Designing an antibody Fv against a DUF5348 domain-containing protein

A tryptophan sits in a loop one residue from the end of our target, a DUF5348 domain-containing protein from Paenibacillus. It is the largest side chain in a site built from strands and loops. What should an antibody offer such a surface? Every structure and binding effect here is a model's prediction, and none is an experimental finding.

The target sequence: MKSQIQVELEKLLPQIKRVTNMIKDAEEDWPAHFDRTNPDDLYLRIMFYQIQGKLDDVRRAIRSMVAPVLKEGVLFKRQNGRYELQDGTYFTSGESIEYLLEEPGEDSRWVSSRIEHNGEDYYLFGRMELPLQGLRVRIKDIPLWD

The starting Fv: VH: QVQLQESGPGLVKPSETLSLTCTVSGFSVTSGDSHWVRQAPGKGLEWLGVIDGTGETEYNTPFTSRLTISVDTSKNQFSLKLSSVTAADTAVYYCARNHFSVLAHWGQGTLVTVSS VL: EIVLTQSPDFQSVTPKEKVTITCRASQSVNDQLHWYQQKPDQSPKLLIKHATTLASGIPSRFSGSGSGTDFTLTINSLEAEDAATYYCQQSKSTLWTFGQGTKLEIK

Predicted complex (target, then binder):
């Protein structure tokens, strides 16, 4: 069941990308495609933009879920204040990361997140209280663009 | 889309300061490290240095006394200043951004000529 | 400072042939060795990251191998468009370095 769901979600990626590209192209030259004196055309333009945003979010989530793991390891803090894996791979602000969340009384799970910097130290977005030192993490082969 | 664009004067006189700016679009300059790399005509790539989103820098050893890299988060830009230039500093200057320790995104480059 | 030495500096090659370019690091860089392609009057383009991983959009005729100090970029069945200069780069040290480059020309 889980493998079949993943396969079906992956099949959506090209279709989602094609439609979102169509919407982006139409928006780039929107006066050629929408009559500004027609309220229904302006409604469609707004709705296409909103739907494109939601489809982009879905596409990113699917790509993140199915992307192969590039590296996995335990974070340690360098003397220069950055966190890295044992092989020398280090992280900068805004980079995607998945971490193994272990909480008392709960099953461990991988959680998708990103590393940020608050001017004092690096932290996991949405979980500033979780220490990065010793945290088990992995990164996936996901392009930054598209 | 992620884009990097270098800008600045193409001609600088010897002993003056070379100043370039890289404008970042498609992501925040605070989301990742920003690098400068140069290439003298007919020569290889030379890494100059890097700045992170908090303003911390690392410079290549030959440039530690002459190079300043800075970031302007309000303009989503980072900049290079190289003081006391000579003809040896004539090069194409690239800005670039790393992702997981690789330079995944590069600007188009700008030629800076040091000449009287 | 980690010095990267590429070999050869220059090679004139026939289309469809296999081409091998090497990069040797003065000390171990683990898998923190990356390959870039630069065509004339263009910015460098990432080919291989972390020694062996093909970058997005790069043809499968390109491959990378090695770890530690000895690394190889291989082009299987060279195409005319592959005429370019190739650079290795290490990110193991906080002071990043490039190899001196390998220029490939088509015979």
């Amino acid at each position: 069941m889980k493998s079949q769901i993943q396969v079906e979600l992956e099949k959506l990626l090209p279709q989602i990308k094609r439609v979102t590209n169509m919407i982006k192209d139409a928006e780039e030259d929107w006066p050629a495609h929408f009559d500004r004196t027609n309220p229904d055309d302006l409604y469609l333009r707004i709705m296409f933009y909103q739907i494109q945003g939601k489809l982009d979010d879905v596409r990113r989530a699917i790509r993140s879920m199915v992307a192969p793991v590039l590296k996995e390891g335990v974070l340690f803090k360098r003397q220069n204040g950055r966190y890295e894996l044992q092989d020398g791979t280090y992280f900068t602000s805004g980079e995607s990361i998945e971490y193994l969340l272990e909480e008392p009384g709960e099953d461990s799970r991988w959680v998708s997140s990103r590393i940020e910097h608050n001017g004092e130290d690096y932290y996991l977005f949405g979980r500033m209280e979780l220490p990065l030192q010793g945290l088990r993490v992995r990164i996936k082969d996901i392009p930054l663009w598209d | 889309q992620v884009q990097l664009q270098e800008s600045g004067p193409g001609l600088v006189k010897p002993s003056e300061t070379l100043s370039l700016t890289c404008t970042v679009s498609g992501f925040s300059v605070t989301s990742g490290d920003s690098h400068w790399v140069r290439q003298a005509p007919g020569k290889g790539l030379e890494w100059l240095g890097v700045i992170d989103g908090t303003g911390e820098t690392e410079y290549n050893t030959p440039f530690t006394s002459r190079l300043t890299i800075s970031v302007d988060t309000s303009k989503n830009q980072f900049s290079l200043k190289l003081s006391s230039v000579t003809a040896a500093d004539t090069a194409v200057y690239y800005c670039a951004r790393n992702h997981f320790s690789v330079l995944a995104h590069w600007g188009q480059g700008t030629l800076v000529t040091v000449s009287s | 400072e980690i010095v990267l030495t590429q070999s050869p500096d220059f090679q004139s090659v026939t289309p469809k042939e296999k081409v091998t370019i090497t990069c040797r690091a003065s000390q171990s860089v683990n898998d923190q060795l990356h390959w870039y392609q630069q065509k004339p009057d263009q910015s460098p383009k990432l080919l291989i990251k972390h020694a062996t991983t093909l970058a997005s959009g790069i043809p499968s005729r390109f491959s990378g191998s090695g770890s530690g100090t000895d690394f190889t970029l291989t082009i299987n069945s060279l195409e005319a468009e592959d005429a370019a200069t190739y650079y290795c780069q290490q990110s193991k040290s906080t002071l990043w370095t490039f190899g001196q480059g390998t220029k490939l020309e088509i015979k």

Binder residues are marked HC for the heavy chain or LC for the light chain, and numbering runs sequentially along each chain instead of following an antibody scheme. Each mutant is made from the running best and compared with it, beginning with the starting Fv.

Suppose we make HC Asp52Tyr, in CDR-H2. The starting Fv cannot be placed reliably on the target, so we cannot say what the aspartate touches. Would tyrosine be an upgrade? No, the prediction is a downgrade. The mutant's placement is also uncertain, leaving no contacts to explain why, and we keep the starting Fv.

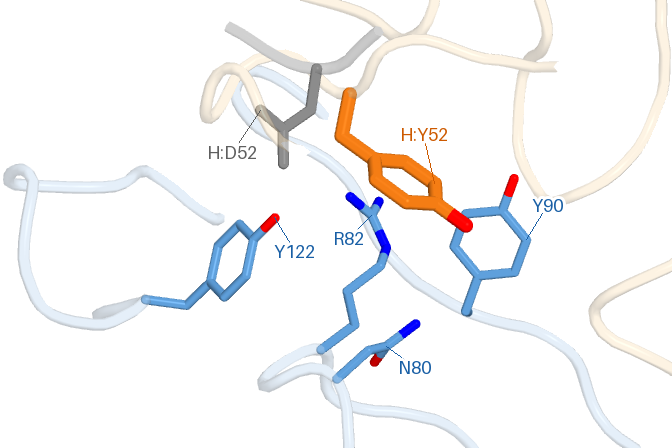
HC Asp52Tyr, with the old side chain gray, the new one orange, and target Asn80, Arg82, Tyr90 and Tyr122 blue. Dashes in these pictures mark polar contacts in a single prediction; the description keeps to bonds found in a majority of the models.

Now take HC Thr30Asn and Asp33Met in CDR-H1, HC Thr54His in CDR-H2 and HC His99Ile in CDR-H3, again without knowing the original contacts. Is this a worse binder than the running best? Yes, it is predicted to bind worse. No trustworthy arrangement emerges, and with four substitutions together we cannot blame any one.

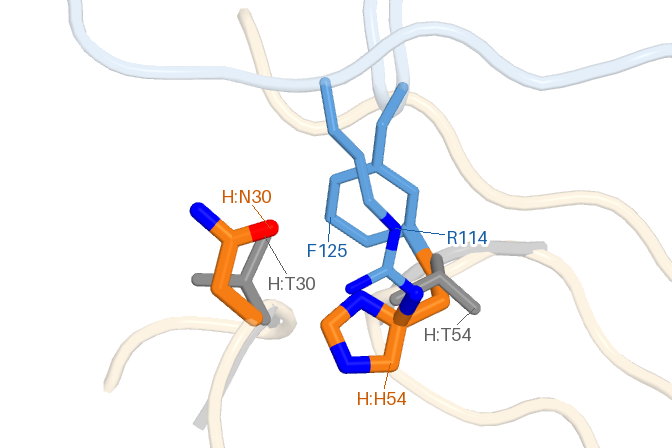
HC Thr54His and Thr30Asn, with the old binder laid onto the new pose and target Arg114 and Phe125 drawn.

HC Asp33Glu keeps the charge and adds one methylene to a side chain whose partners are still unknown. Could that cost some grip? Yes, the predicted grip loosens. The complex remains too uncertain to supply a reason, and the starting Fv stays.

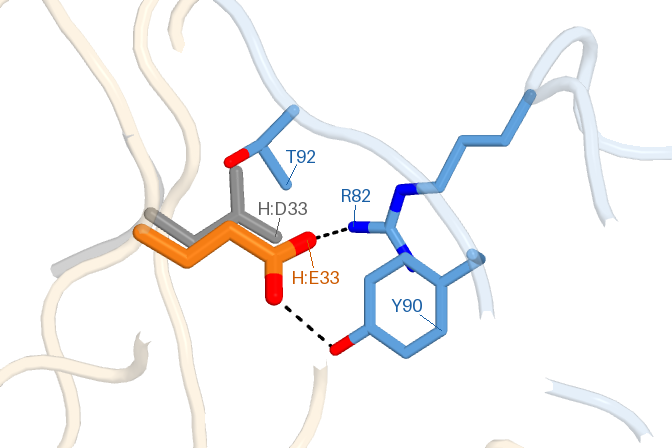
HC Asp33Glu with target Arg82, Tyr90 and Thr92.

In CDR-H3, HC Ser101Asn trades a small hydroxyl, likewise without known partners, for an amide. Would it help or hurt? It helps predicted binding, and this mutant becomes the running best. We now have a credible complex, in which HC Asn101 rests against target Thr89 and Tyr90 and hydrogen-bonds to the backbone of Tyr90. The amide probably reaches a backbone group that serine is too short to engage well, helping to fix the loop in place.

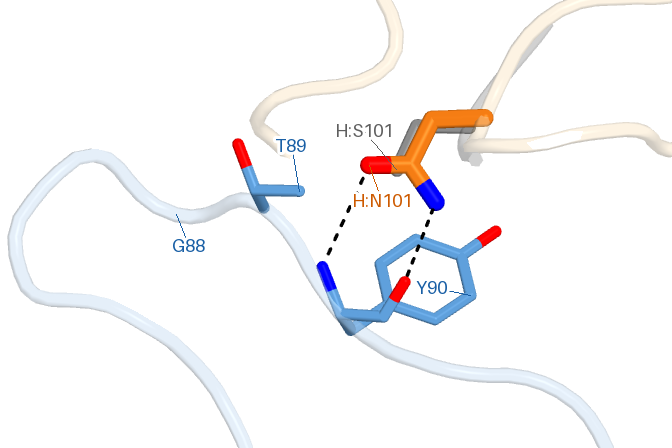
HC Ser101Asn with target Gly88, Thr89 and Tyr90.

In CDR-L1, LC Gln32 hydrogen-bonds to target Thr89. If we swap in LC Gln32Asp, is that an upgrade? No, it is a large predicted downgrade, and the Fv no longer has a dependable position on the target. Aspartate may be too short to keep the bond, and its charge may be repelled by nearby target Asp87.

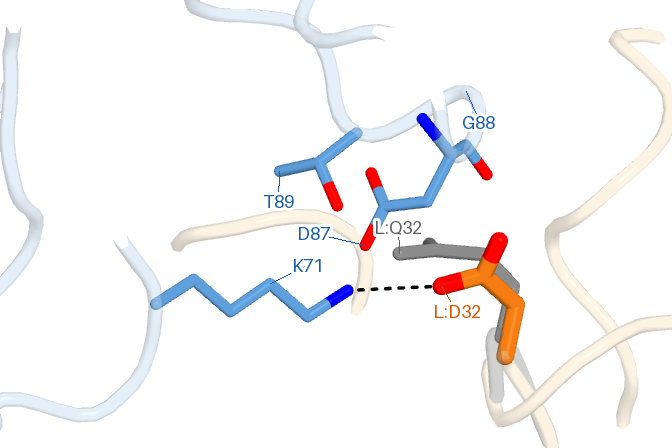
LC Gln32Asp with target Lys71, Asp87, Gly88 and Thr89.

HC His99, in CDR-H3, hydrogen-bonds to the backbone of target Ile142 and leans on Leu144. Does HC His99Tyr make a worse binder? No, predicted binding is about the same, so histidine stays. Tyrosine lies against target Glu95 and Leu144 but lacks the backbone bond, and LC His50 loses its contact with target Leu70. The gains and losses plausibly cancel.

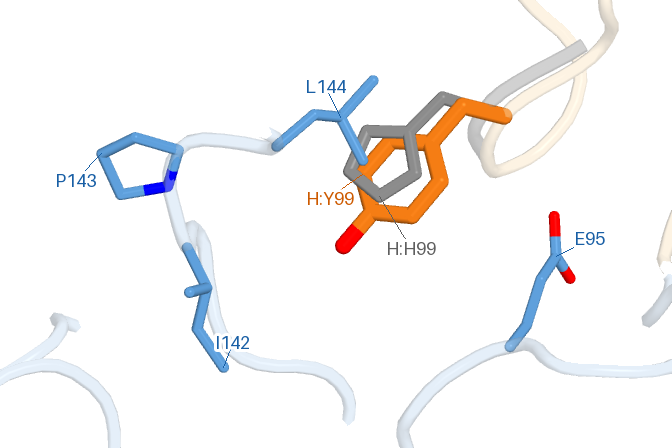
HC His99Tyr with target Glu95, Ile142, Pro143 and Leu144.

Return to LC Gln32 and its hydrogen bond to target Thr89. Could LC Gln32Leu cost the binder some of its hold? No, the modelled hold tightens, and leucine is carried forward. It settles against target Gly88 and Thr89. Glycine leaves the backbone exposed and threonine offers a methyl group, so a moderate nonpolar side chain may suit this patch better than a polar one that must shed water.

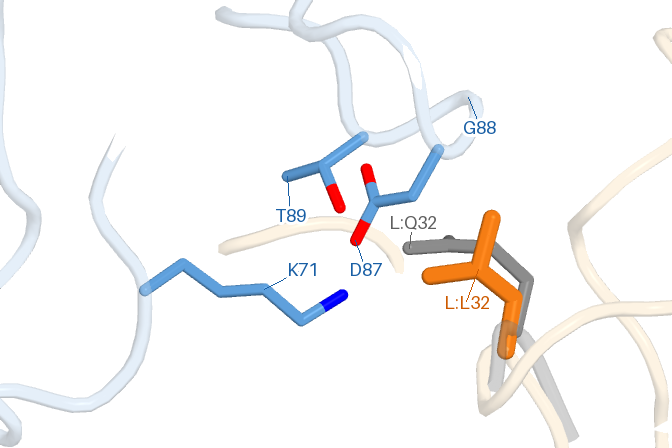
LC Gln32Leu with target Lys71, Asp87, Gly88 and Thr89.

LC Leu32Phe puts an aromatic ring where that leucine meets target Gly88 and Thr89. Help or hurt? It hurts predicted binding badly. The ring keeps both contacts and also reaches target Asp87, while LC Asn30 stops resting on that aspartate. Perhaps the rigid ring crowds its own loop away from the surface. Touching more residues need not mean fitting better.

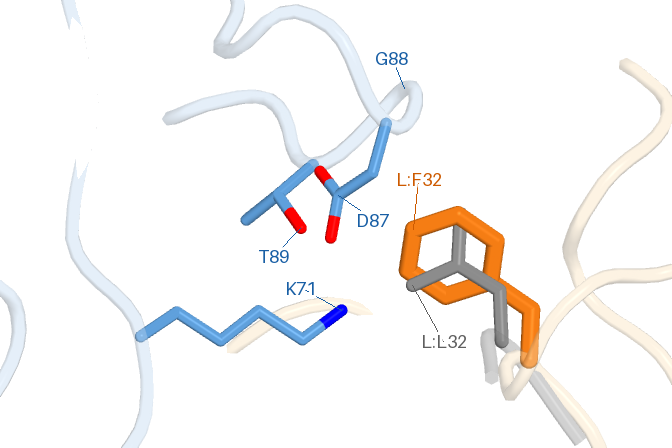
LC Leu32Phe with target Lys71, Asp87, Gly88 and Thr89.

Suppose HC Asn101Gly removes the side chain that lies on target Thr89 and Tyr90 and bonds to the latter's backbone. Is that a step up? No, computed binding takes a long step down. Glycine makes no lasting contact with the target and may also loosen the loop. Asparagine outperforms both serine and glycine, which suggests that its amide serves as an anchor.

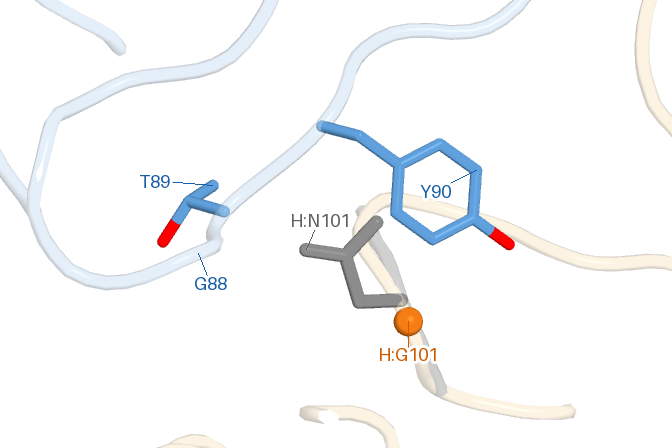
HC Asn101Gly with target Gly88, Thr89 and Tyr90.

In CDR-H1, HC Ser31 hydrogen-bonds to the backbone of target Ser93. Is the binder worse after HC Ser31Tyr? No, it is expected to bind about as well, and serine remains. Tyrosine gives up the bond and spreads across target Ser93, Gly94 and Glu116, apparently an even trade.

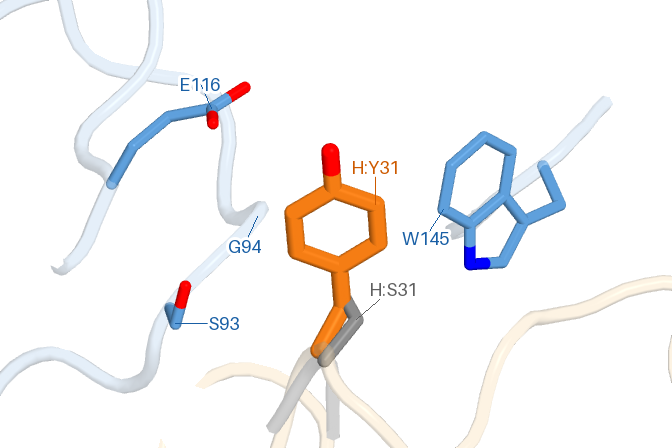
HC Ser31Tyr with target Ser93, Gly94, Glu116 and Trp145.

HC Phe27, also in CDR-H1, sits against our opening tryptophan, target Trp145. Could the added hydroxyl of HC Phe27Tyr weaken the grip? No, the predicted grip stays much as before, and the running best is unchanged. Tyrosine only grazes the tryptophan, so close contact between these rings seems to contribute little.

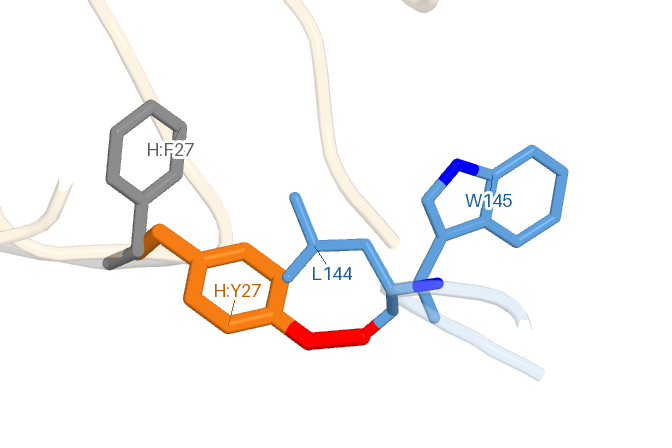
HC Phe27Tyr with target Leu144 and Trp145.

Consider HC Asn98Val, His99Tyr, Phe100Arg and His105Leu together, all in CDR-H3. Beforehand, HC Asn98 hydrogen-bonds to target Tyr90, HC His99 engages the target from Ile142 to Leu144, and HC His105 touches target Trp145. HC Phe100 lies against target Phe91, Glu95 and Ile139, with its backbone bonded to that glutamate. Would the set help or hurt? Neither, really, in the prediction, and it is not kept.

HC Arg100 forms a salt bridge with target Glu95 and hydrogen bonds to Ser96 and the Lys140 backbone, while LC Trp96 gains contact with target Tyr90. HC Tyr99 and Leu105 keep some or all of their predecessors' partners. But HC Val98 only brushes target Tyr90, and LC Leu32 loses target Thr89. These effects may offset one another, though we cannot separate them.

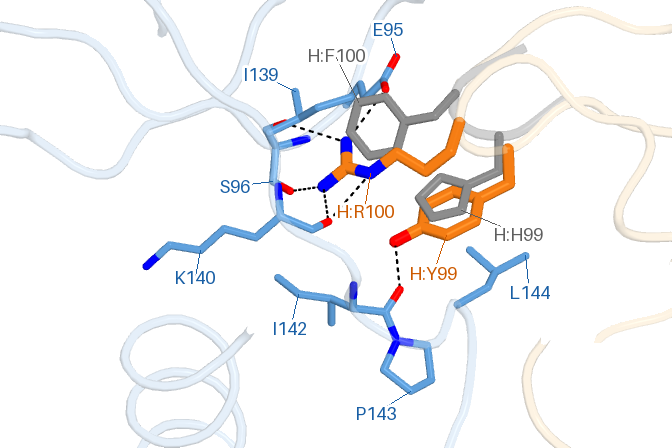
HC Phe100Arg and His99Tyr with target residues including Glu95, Ser96, Ile139, Lys140 and Leu144.

HC Gly53, in CDR-H2, has no consistent partner on the target. Would HC Gly53Asp be an upgrade? Yes, a predicted upgrade, and it joins the running best. The aspartate forms a salt bridge with target Arg82 and nestles among Thr92, Ser93 and Tyr122, hydrogen-bonding to each and to the Ser93 backbone. HC Asp33 gains a bond to target Thr92, while HC Asn98 loses its bond to target Tyr90. The likely explanation is that a carboxylate, a strong acceptor, complements this cluster of hydroxyl donors.

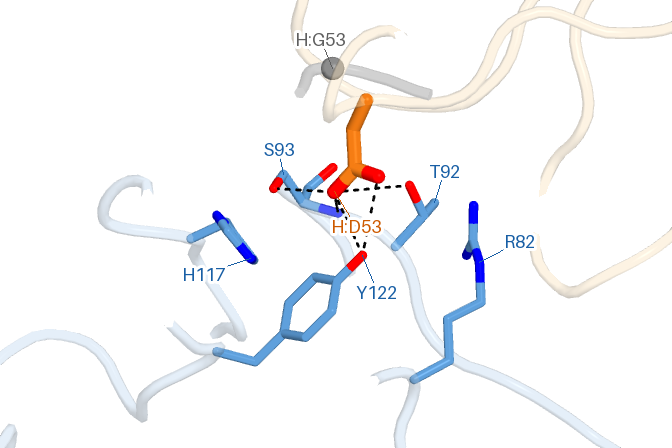
HC Gly53Asp with target Arg82, Thr92, Ser93, His117 and Tyr122.

HC Thr30, in CDR-H1, just skims target Ser93. Does dropping a methyl group through HC Thr30Ser leave a worse binder? No, modelled binding is about the same, and threonine stays. Serine makes no persistent contact, and although HC Asn98 regains its bond to target Tyr90, no clear benefit follows. This position appears peripheral.

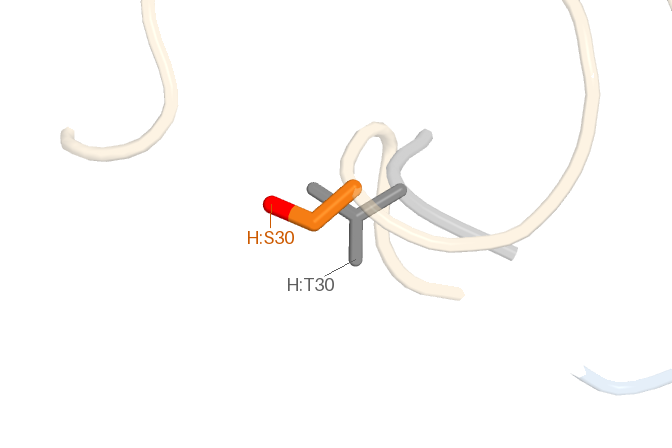
HC Thr30Ser, with no target residue close enough to be drawn.

Now combine HC Phe27Met, Asp52Tyr and Phe100Tyr with LC Lys92Leu in CDR-L3. Going in, HC Phe27 touches target Trp145, HC Asp52 has a salt bridge to target Arg82, and LC Lys92 grazes target Asp87. HC Phe100 meets target Phe91, Glu95, Ser96 and Ile139. Could these substitutions cost some grip? No, the predicted grip tightens, and all four are carried forward.

HC Tyr52 lies against target Arg82 and Tyr90. HC Tyr100 retains target Glu95 and Ile139 and adds a hydrogen bond to the Ser96 backbone. HC Met27 shifts to target Leu144, and LC Leu92 lightly brushes target Asp87 and Gly88. Added packing and hydrogen bonding may explain the gain, but no single substitution can claim it. Recall that HC Asp52Tyr alone is unfavorable in the starting Fv: either its effect depends on its surroundings, or its companions outweigh it.

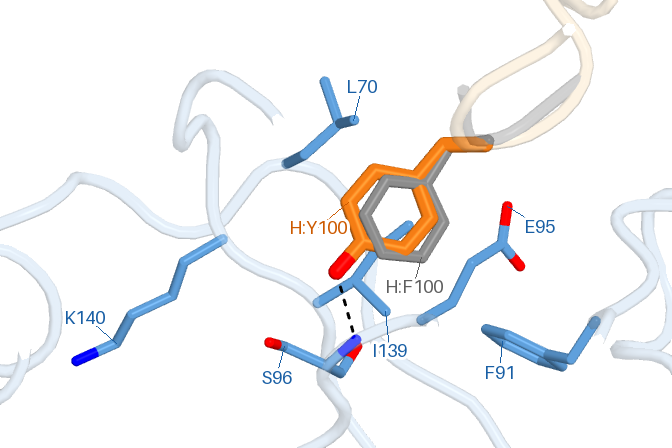
HC Phe100Tyr with target Leu70, Phe91, Glu95, Ser96, Ile139 and Lys140.

HC Ser31 still bonds to the backbone of target Ser93. Would HC Ser31Leu help or hurt? Neither, by the prediction, so we keep serine. Leucine rests on target Ser93 and Trp145, and the bond from HC Asn98 to target Tyr90 reappears. As with tyrosine here, new contacts seem only to repay the lost hydrogen bond.

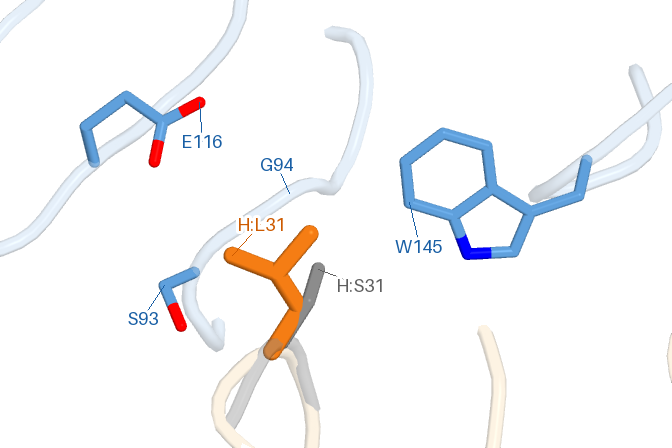
HC Ser31Leu with target Ser93, Gly94, Glu116 and Trp145.

Suppose we repeat HC His99Tyr in this newer background, where histidine still bonds to the target's Ile142 backbone and touches Leu144. Is it an upgrade now? No, the prediction is more of a wash, and histidine remains. Tyrosine keeps target Leu144 without the bond, and HC Asp53 no longer presses against target Thr92. The histidine's bond therefore looks dispensable.

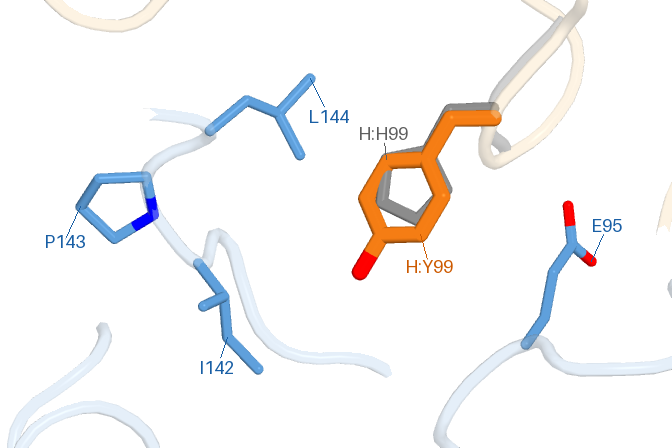
HC His99Tyr with target Glu95, Ile142, Pro143 and Leu144.

The best design overall carries HC Phe27Met, Asp52Tyr, Gly53Asp, Phe100Tyr and Ser101Asn, with LC Gln32Leu and Lys92Leu. It is predicted to bind far better than the starting Fv, through a confidently modelled interface.

Its sequence: VH: QVQLQESGPGLVKPSETLSLTCTVSGMSVTSGDSHWVRQAPGKGLEWLGVIYDTGETEYNTPFTSRLTISVDTSKNQFSLKLSSVTAADTAVYYCARNHYNVLAHWGQGTLVTVSS VL: EIVLTQSPDFQSVTPKEKVTITCRASQSVNDLLHWYQQKPDQSPKLLIKHATTLASGIPSRFSGSGSGTDFTLTINSLEAEDAATYYCQQSLSTLWTFGQGTKLEIK

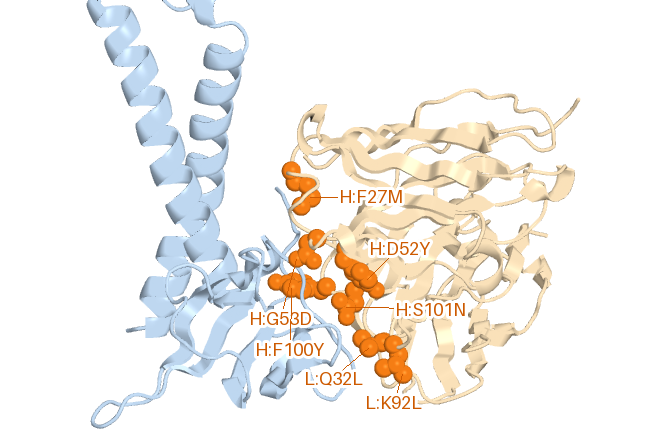
The whole final complex, with the target pale blue, the binder pale orange and the side chains that differ from the start as orange spheres.

So what does this target want? The predictions favor close complementarity along its stretch from Gly88 to Ser93. The clearest preferences are an asparagine amide at HC 101 for the target's Tyr90 backbone, an aspartate at HC 53 among the hydroxyls of target Thr92, Ser93 and Tyr122, and a medium-sized nonpolar leucine at LC 32 over target Gly88.

Tyrosines at HC 52 and HC 100, facing target Arg82 and Glu95 respectively, are favored as part of a group with HC Met27 and LC Leu92. Around them, the modelled interface pairs opposite charges: HC Glu56 with target Arg82, LC Asp31 with target Lys71, and LC Lys49 with target Asp141, though no mutant tests these pairs.

The predictions show little preference between serine, tyrosine and leucine at HC 31, or between histidine and tyrosine at HC 99. They caution against lengthening HC Asp33 to glutamate, at least in the starting Fv. Above all, they argue against an acid or a bulky ring at LC 32, and against stripping the side chain from HC 101.